Researcher: The target is UPF0248 protein A7316_03630 from unclassified Candidatus Altiarchaeales, possibly one domain of it: MGKIDFEKEVMEKDALNRIMWDPKLNPDDFEICYADRSELKRVNFSDIRVDGDFMVMGDKIIPVHRIRKIIRKGRVVWDKRRV

The starting design is an 80-residue minibinder: GESIEELLNRLFSPRHKRYVIAYLRSINVESSPEENLRHLRRFRRQVRRLIRRMPELREVHRNILRVVEELIRMIERLMQ

The predicted pose of the binder on its target:
């Protein structure tokens, strides 16, 4: 179907790599919510480069463990604080 | 032989080809062949780990690996 269960992607970096390379997914559909100091920020996946344990966004480098949510077409598909 | 453009066309859908090109451009902002090799070799290691960890995506990851290895060979030849 069209939904992908990201819950099985235990590590943030694996979820990002799935978005990047899964032929069934369109990377342009995704946004990444991450913690930056005392703020929660949102970035389009198309605006980042994934480099191992880090996301590179222009001249900013953010550890992937700072990711809180991944959003696909306006819906949360991965949440660090799962119940 | 086959050009990088021909290889990309053979290995990837048009959408994924565009994304691969954009990603490769982002890691080659420096003009130095040595810096480009460092970035490509690091990426090669990451893709090799992904092939082992994510077998459901191994075909796509193997295709990425083939492109990265060809780019490494091209730069290595230029440095000789």
């Amino acid at each position: 179907m069209g939904k992908i269960d990201f819950e099985k992607e235990v590590m943030e970096k694996d979820a990002l790599n799935r978005i990047m390379w899964d032929p069934k997914l369109n990377p342009d559909d995704f946004e990444i919510c991450y913690a930056d100091r005392s703020e929660l920020k949102r970035v389009n996946f198309s605006d980042i480069r994934v480099d191992g344990d880090f996301m590179v966004m222009g001249d900013k480098i953010i550890p992937v463990h700072r990711i809180r949510k991944i959003i696909r077409k306006g819906r949360v598909v991965w949440d660090k604080r799962r119940v | 032989g086959e050009s990088i453009e021909e290889l990309l066309n053979r290995l990837f859908s048009p959408r994924h080809k565009r994304y691969v090109i954009a990603y490769l451009r982002s890691i080659n902002v420096e003009s130095s062949p040595e810096e480009n090799l460092r970035h490509l070799r690091r990426f090669r290691r990451q893709v090799r780990r992904l092939i082992r960890r994510m077998p459901e995506l191994r075909e796509v990851h193997r295709n990425i690996l083939r492109v990265v290895e060809e780019l490494i060979r091209m730069i290595e030849r230029l440095m000789q």

How does it sit?

Modeller: Binder Tyr19, Val20, Val60 and Ile64 gather around target Trp21. Binder helix 3 and the following loop meet target Asp14, Asn17, Arg18 and Asp22. All structures and outcomes here are predicted, not measured.

Researcher: What does Arg15Glu do in binder helix 2?

Modeller: Arg15 has no steady target contact here. The variant ranks worse and is dropped. It has no reliable pose, so contacts cannot explain why.

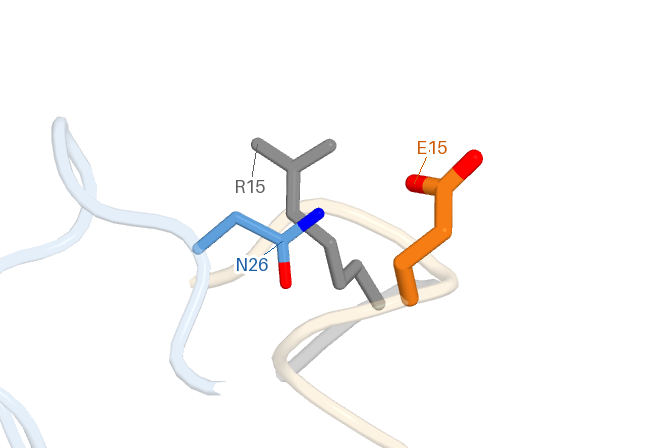
Arg15Glu is shown by target Asn26, with the old side chain gray, the new one orange and the target blue. These views use one predicted model apiece and draw its polar contacts as dashes; only those that persist from model to model count as bonds in the text.

Researcher: And Tyr19Ile, in the same helix?

Modeller: Tyr19 rests against target Met20 and Trp21. The variant ranks better, becoming the running best. Isoleucine keeps both contacts, and binder Arg15 gains a hydrogen bond to the target's Asp22 backbone. A smaller side chain may let the helix settle closer.

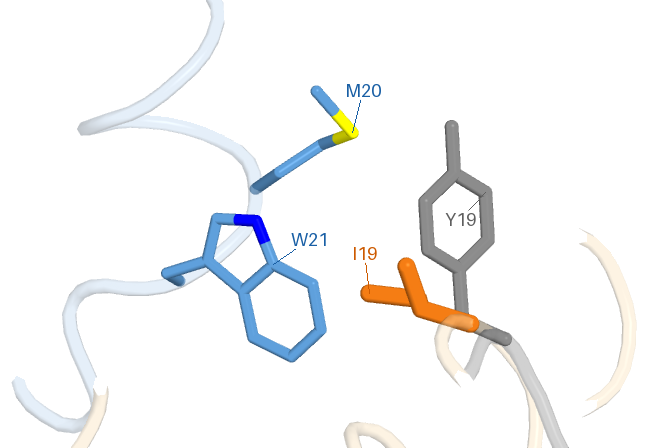
Tyr19Ile appears with target Met20 and Trp21, the old binder laid onto the new pose.

Researcher: What about Ile64Val in helix 4?

Modeller: Ile64 touches target Trp21. This variant scores far above the running best and replaces it. Valine keeps that contact, while binder Arg15 gains hydrogen bonds to the target backbone at Ile19 and Leu25, and binder Arg42 at Asp51. Some contacts go, including binder Val20's with target Trp21. Trimming one methyl group apparently reseats the interface.

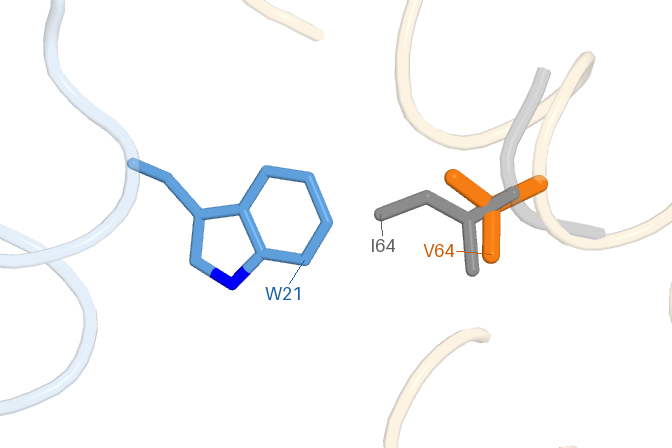
Ile64Val appears with target Trp21, the old binder laid onto the new pose.

Researcher: How do His39Tyr and Glu56Asp fare together?

Modeller: His39, in helix 3, has no steady contact; loop residue Glu56 forms a salt bridge with target Arg18, near the like-charged Asp22. The pair is expected to help, and both carry forward. Tyrosine grazes target Arg49, aspartate keeps the same neighbours, and binder Arg42 loses its backbone bond. These contacts don't explain the gain, and neither mutation can take sole credit.

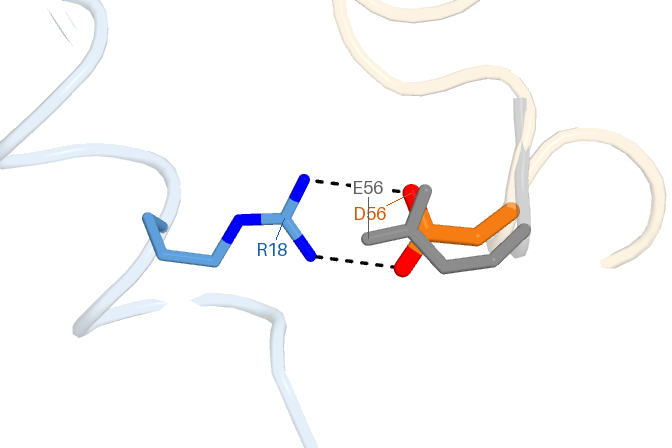
Glu56Asp is shown with target Arg18.

Researcher: What happens with Leu57Trp in that loop?

Modeller: Leu57 lies against target Trp21, Asp22 and Pro23. The mutation is predicted to diminish binding sharply. Tryptophan loses the Trp21 contact, and binder Asp56 loses its salt bridge, suggesting that the large ring displaces the loop.

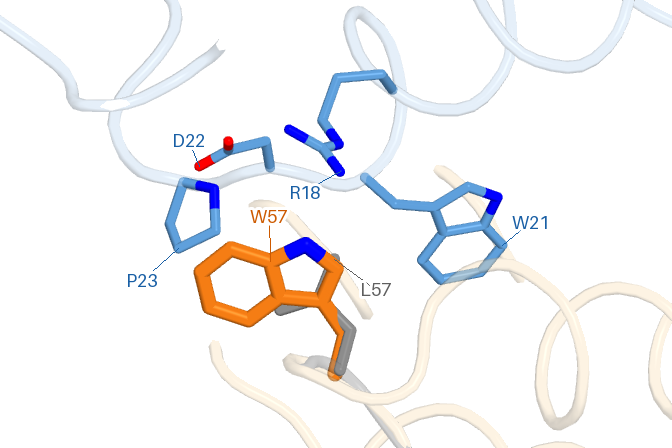
Leu57Trp is shown with target Arg18, Trp21, Asp22 and Pro23.

Researcher: And Leu50Ile with Arg53Ser, in helix 3?

Modeller: Leu50 touches target Asn17 and Trp21, while Arg53 pairs with target Asp14. The variant scores below the running best. Isoleucine reaches only Asn17, and serine just brushes Asp14. Either the lost packing or the lost salt bridge could be responsible.

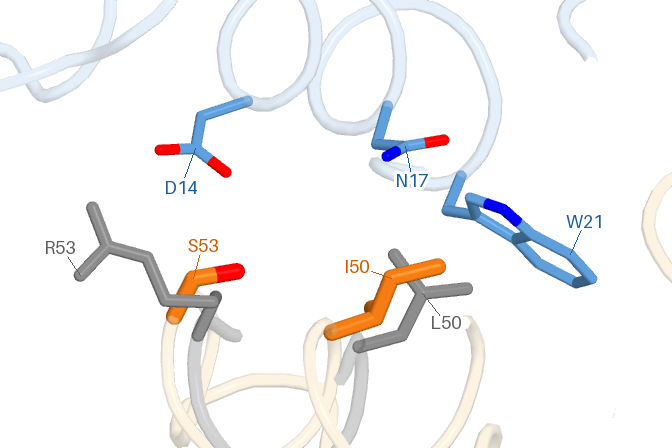
Leu50Ile and Arg53Ser are shown with target Asp14, Asn17 and Trp21.

Researcher: What of Tyr23Met with Gln46Arg?

Modeller: Tyr23, in helix 2, touches target Val50 and hydrogen-bonds to its backbone. Gln46, in helix 3, bonds to target Asp51 and touches Gly52. The pair ranks far worse. Methionine turns to target Trp21, arginine only skims Gly52, and binder Arg15 and Arg42 lose polar contacts. The hold on this target strand probably loosens, though the two effects are mixed.

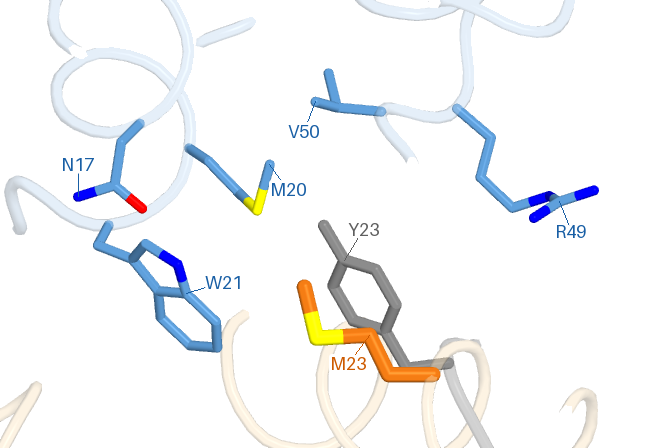
Tyr23Met is shown with target Asn17, Met20, Trp21, Arg49 and Val50.

Researcher: How about Met54Thr with Leu57Ala in the loop?

Modeller: Met54 covers target Asn17 and Arg18, and Leu57 covers target Trp21 through Pro23. Together the mutations are predicted to be very damaging. No dependable pose emerges, so lost hydrophobic packing is only a plausible guess.

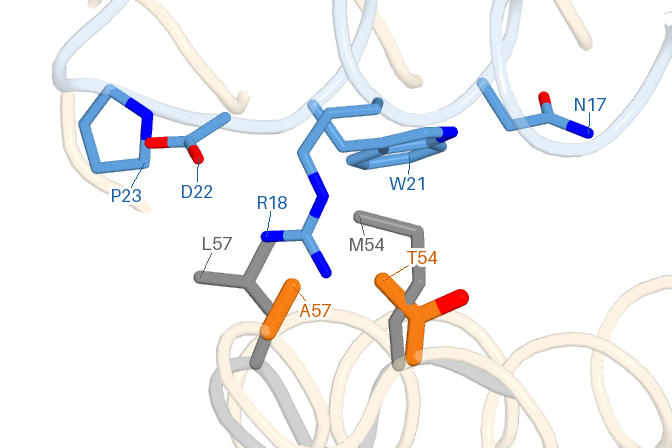
Met54Thr and Leu57Ala are laid onto the earlier design's pose, beside target Asn17, Arg18 and Trp21 through Pro23.

Researcher: What does His61Phe do in helix 4?

Modeller: His61 leans on target Trp21. The mutation is predicted to be tolerated, ranking about level, so histidine stays. Phenylalanine also meets Trp21, which gains binder Val20 as a neighbour and loses Leu50. Either ring seems to serve.

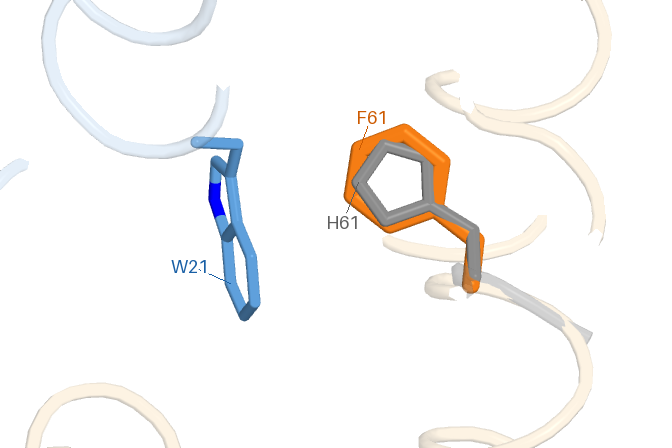
His61Phe is shown with target Trp21.

Researcher: And Arg49Leu with Arg53Gln, in helix 3?

Modeller: Both binder arginines form salt bridges with target Asp14, and Arg49 also lies against the like-charged target Lys13. The pair is expected to hurt. Leucine makes no steady contact, and glutamine touches Asp14 without a charge. Losing both bridges probably outweighs any relief from repulsion.

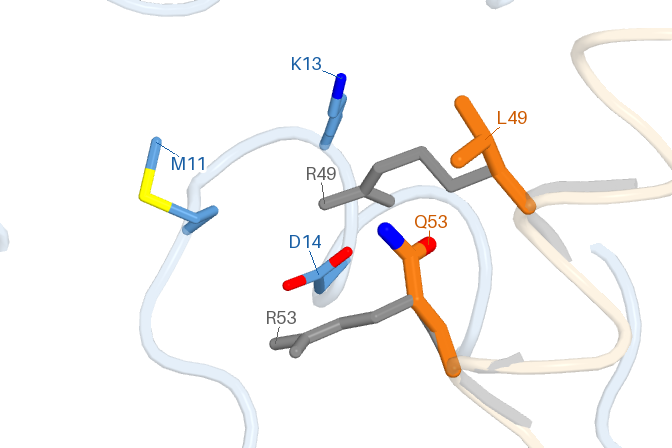
Arg49Leu and Arg53Gln are shown with target Met11, Lys13 and Asp14.

Researcher: What about Tyr23Met alone?

Modeller: Tyr23 holds target Val50 through packing and a backbone hydrogen bond. The variant scores far below the running best. Methionine again shifts to target Trp21, and binder Gln46 leaves target Gly52. This mutation is thus sufficient for a large drop, likely because methionine lacks the ring and hydroxyl that engage the strand.

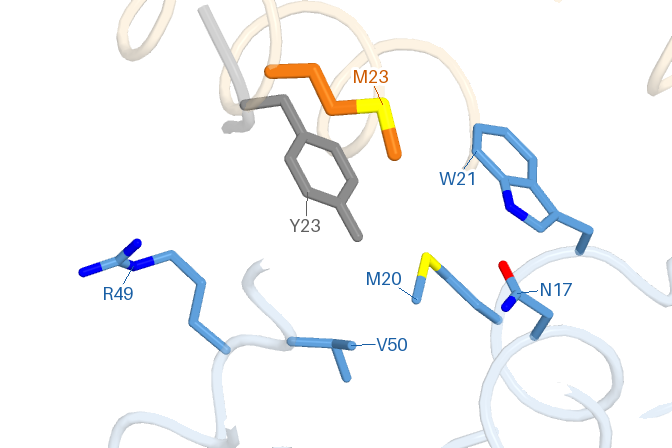
Tyr23Met is shown with target Asn17, Met20, Trp21, Arg49 and Val50.

Researcher: How does Ile19Met with Tyr39Gly compare?

Modeller: Binder Ile19 contacts target Met20 and Trp21, while Tyr39 hardly reaches target Arg49. The variant ranks worse. Methionine keeps both partners, glycine has none, and binder Tyr23 loses its packing against target Val50. Methionine may fit less snugly, or glycine may destabilize helix 3.

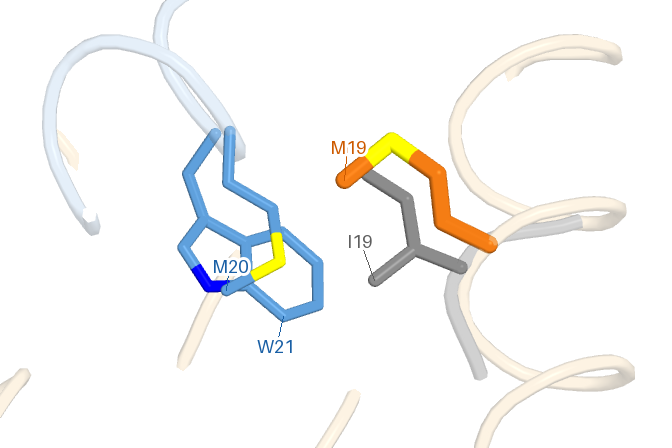
Ile19Met is shown with target Met20 and Trp21.

Researcher: And Leu50Phe?

Modeller: Leu50 sits against target Asn17 and Trp21. This mutation is expected to hurt badly. The ring meets target Asp14 and Asn17, leaving Trp21, while binder Gln46 loses both its contacts and Arg15 one hydrogen bond. Extra bulk probably pushes helix 3 out of position.

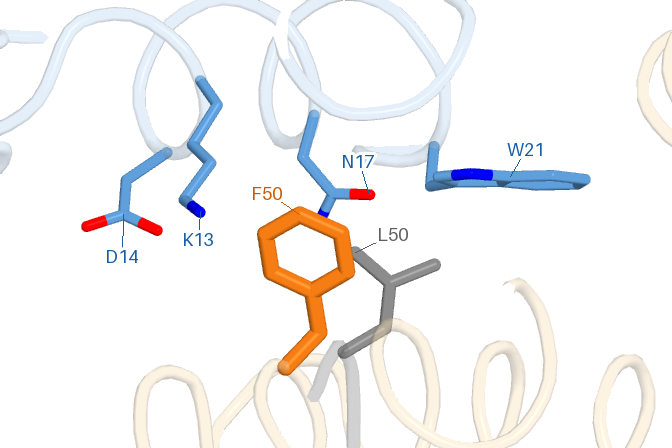
Leu50Phe is shown with target Lys13, Asp14, Asn17 and Trp21.

Researcher: What happens with Arg15Trp?

Modeller: Arg15 now hydrogen-bonds to the backbone of target Ile19, Met20, Asp22 and Leu25, and touches Pro27. The variant ranks far worse. Only the Pro27 contact survives. Arginine's positive, donor-rich tip likely suits the carbonyls exposed at this target helix's end, as neither tryptophan nor glutamate would.

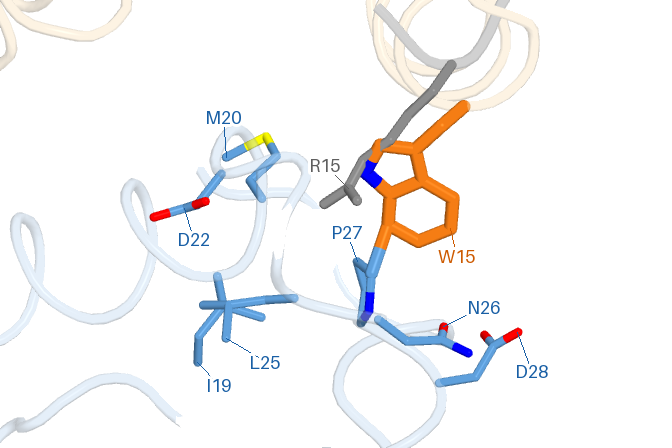
Arg15Trp is shown with target residues including Ile19, Met20, Asp22, Leu25 and Pro27.

Researcher: And Leu57Ala by itself?

Modeller: Leu57 spans target Trp21, Asp22 and Pro23. Shortening it is predicted to diminish binding greatly. Alanine makes no lasting contact. Since tryptophan also fares poorly, the site seems to need a medium-sized hydrophobic side chain.

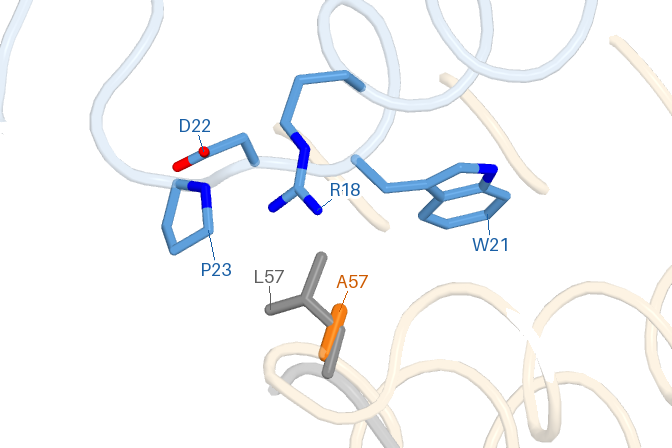
Leu57Ala is shown with target Arg18, Trp21, Asp22 and Pro23.

Researcher: What does Ile19Phe do?

Modeller: Binder Ile19 nestles against target Met20 and Trp21. The variant scores far below the running best. Phenylalanine keeps both and adds target Pro27, but binder Gln46 loses its bond to target Asp51, and binder Leu50 leaves Trp21. As with the original tyrosine, a ring here may prop the surfaces apart.

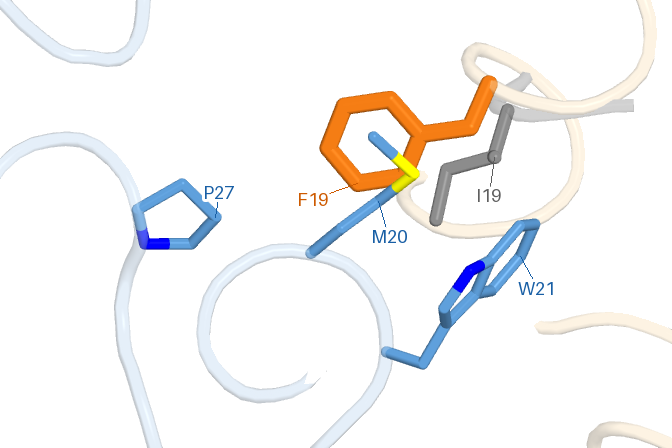
Ile19Phe is shown with target Met20, Trp21 and Pro27.

Researcher: How about Arg42Lys in helix 3?

Modeller: Arg42 forms a salt bridge with target Asp51. The variant ranks about the same, and arginine stays. Lysine preserves the bridge, suggesting that either positive side chain suffices.

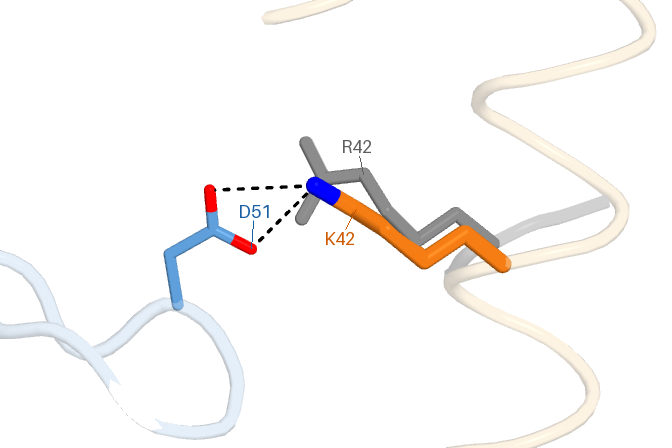
Arg42Lys is shown with target Asp51.

Researcher: And Leu50Gly with His61Tyr?

Modeller: Both old residues touch target Trp21, and Leu50 also meets target Asn17. The pair is predicted to be damaging. Tyrosine stays on Trp21, while glycine has no steady contact. Lost leucine packing or a more flexible helix could explain it, though tyrosine's share is unknown.

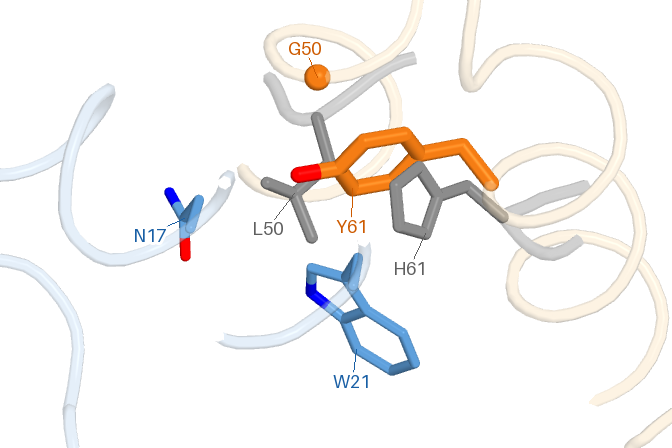
Leu50Gly and His61Tyr are shown with target Asn17 and Trp21.

Researcher: Which design ranks best overall?

Modeller: The one carrying Tyr19Ile, His39Tyr, Glu56Asp and Ile64Val, which scores far above the start and has a confidently predicted interface: GESIEELLNRLFSPRHKRIVIAYLRSINVESSPEENLRYLRRFRRQVRRLIRRMPDLREVHRNVLRVVEELIRMIERLMQ

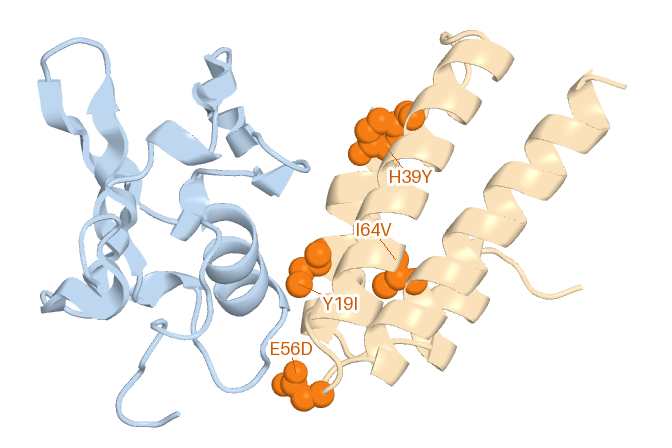
The final complex shows the target in pale blue and the binder in pale orange, with side chains that differ from the start as orange spheres.

Researcher: What does this target want from a binder?

Modeller: The predictions favor a closely fitted cradle for target Trp21, built from binder His16, Ile19, Leu50, Leu57, Val60, His61 and Val64. Size appears decisive: isoleucine at 19, valine at 64 and leucine at 50 and 57, while 61 accepts histidine or phenylalanine.

Around it, they favor binder Arg15 and Tyr23 bonding to the target backbone. Binder Gln46 and a positive residue at 42 meet target Asp51, binder Arg49 and Arg53 pair with target Asp14, and binder Met54 and Asp56 flank target Arg18, though support for most of these comes from double mutations.

In the binder, the predictions argue against aromatic bulk at 19, 50 or 57, shrinking Leu57, and giving up the hydrogen bonds of Arg15 or Tyr23.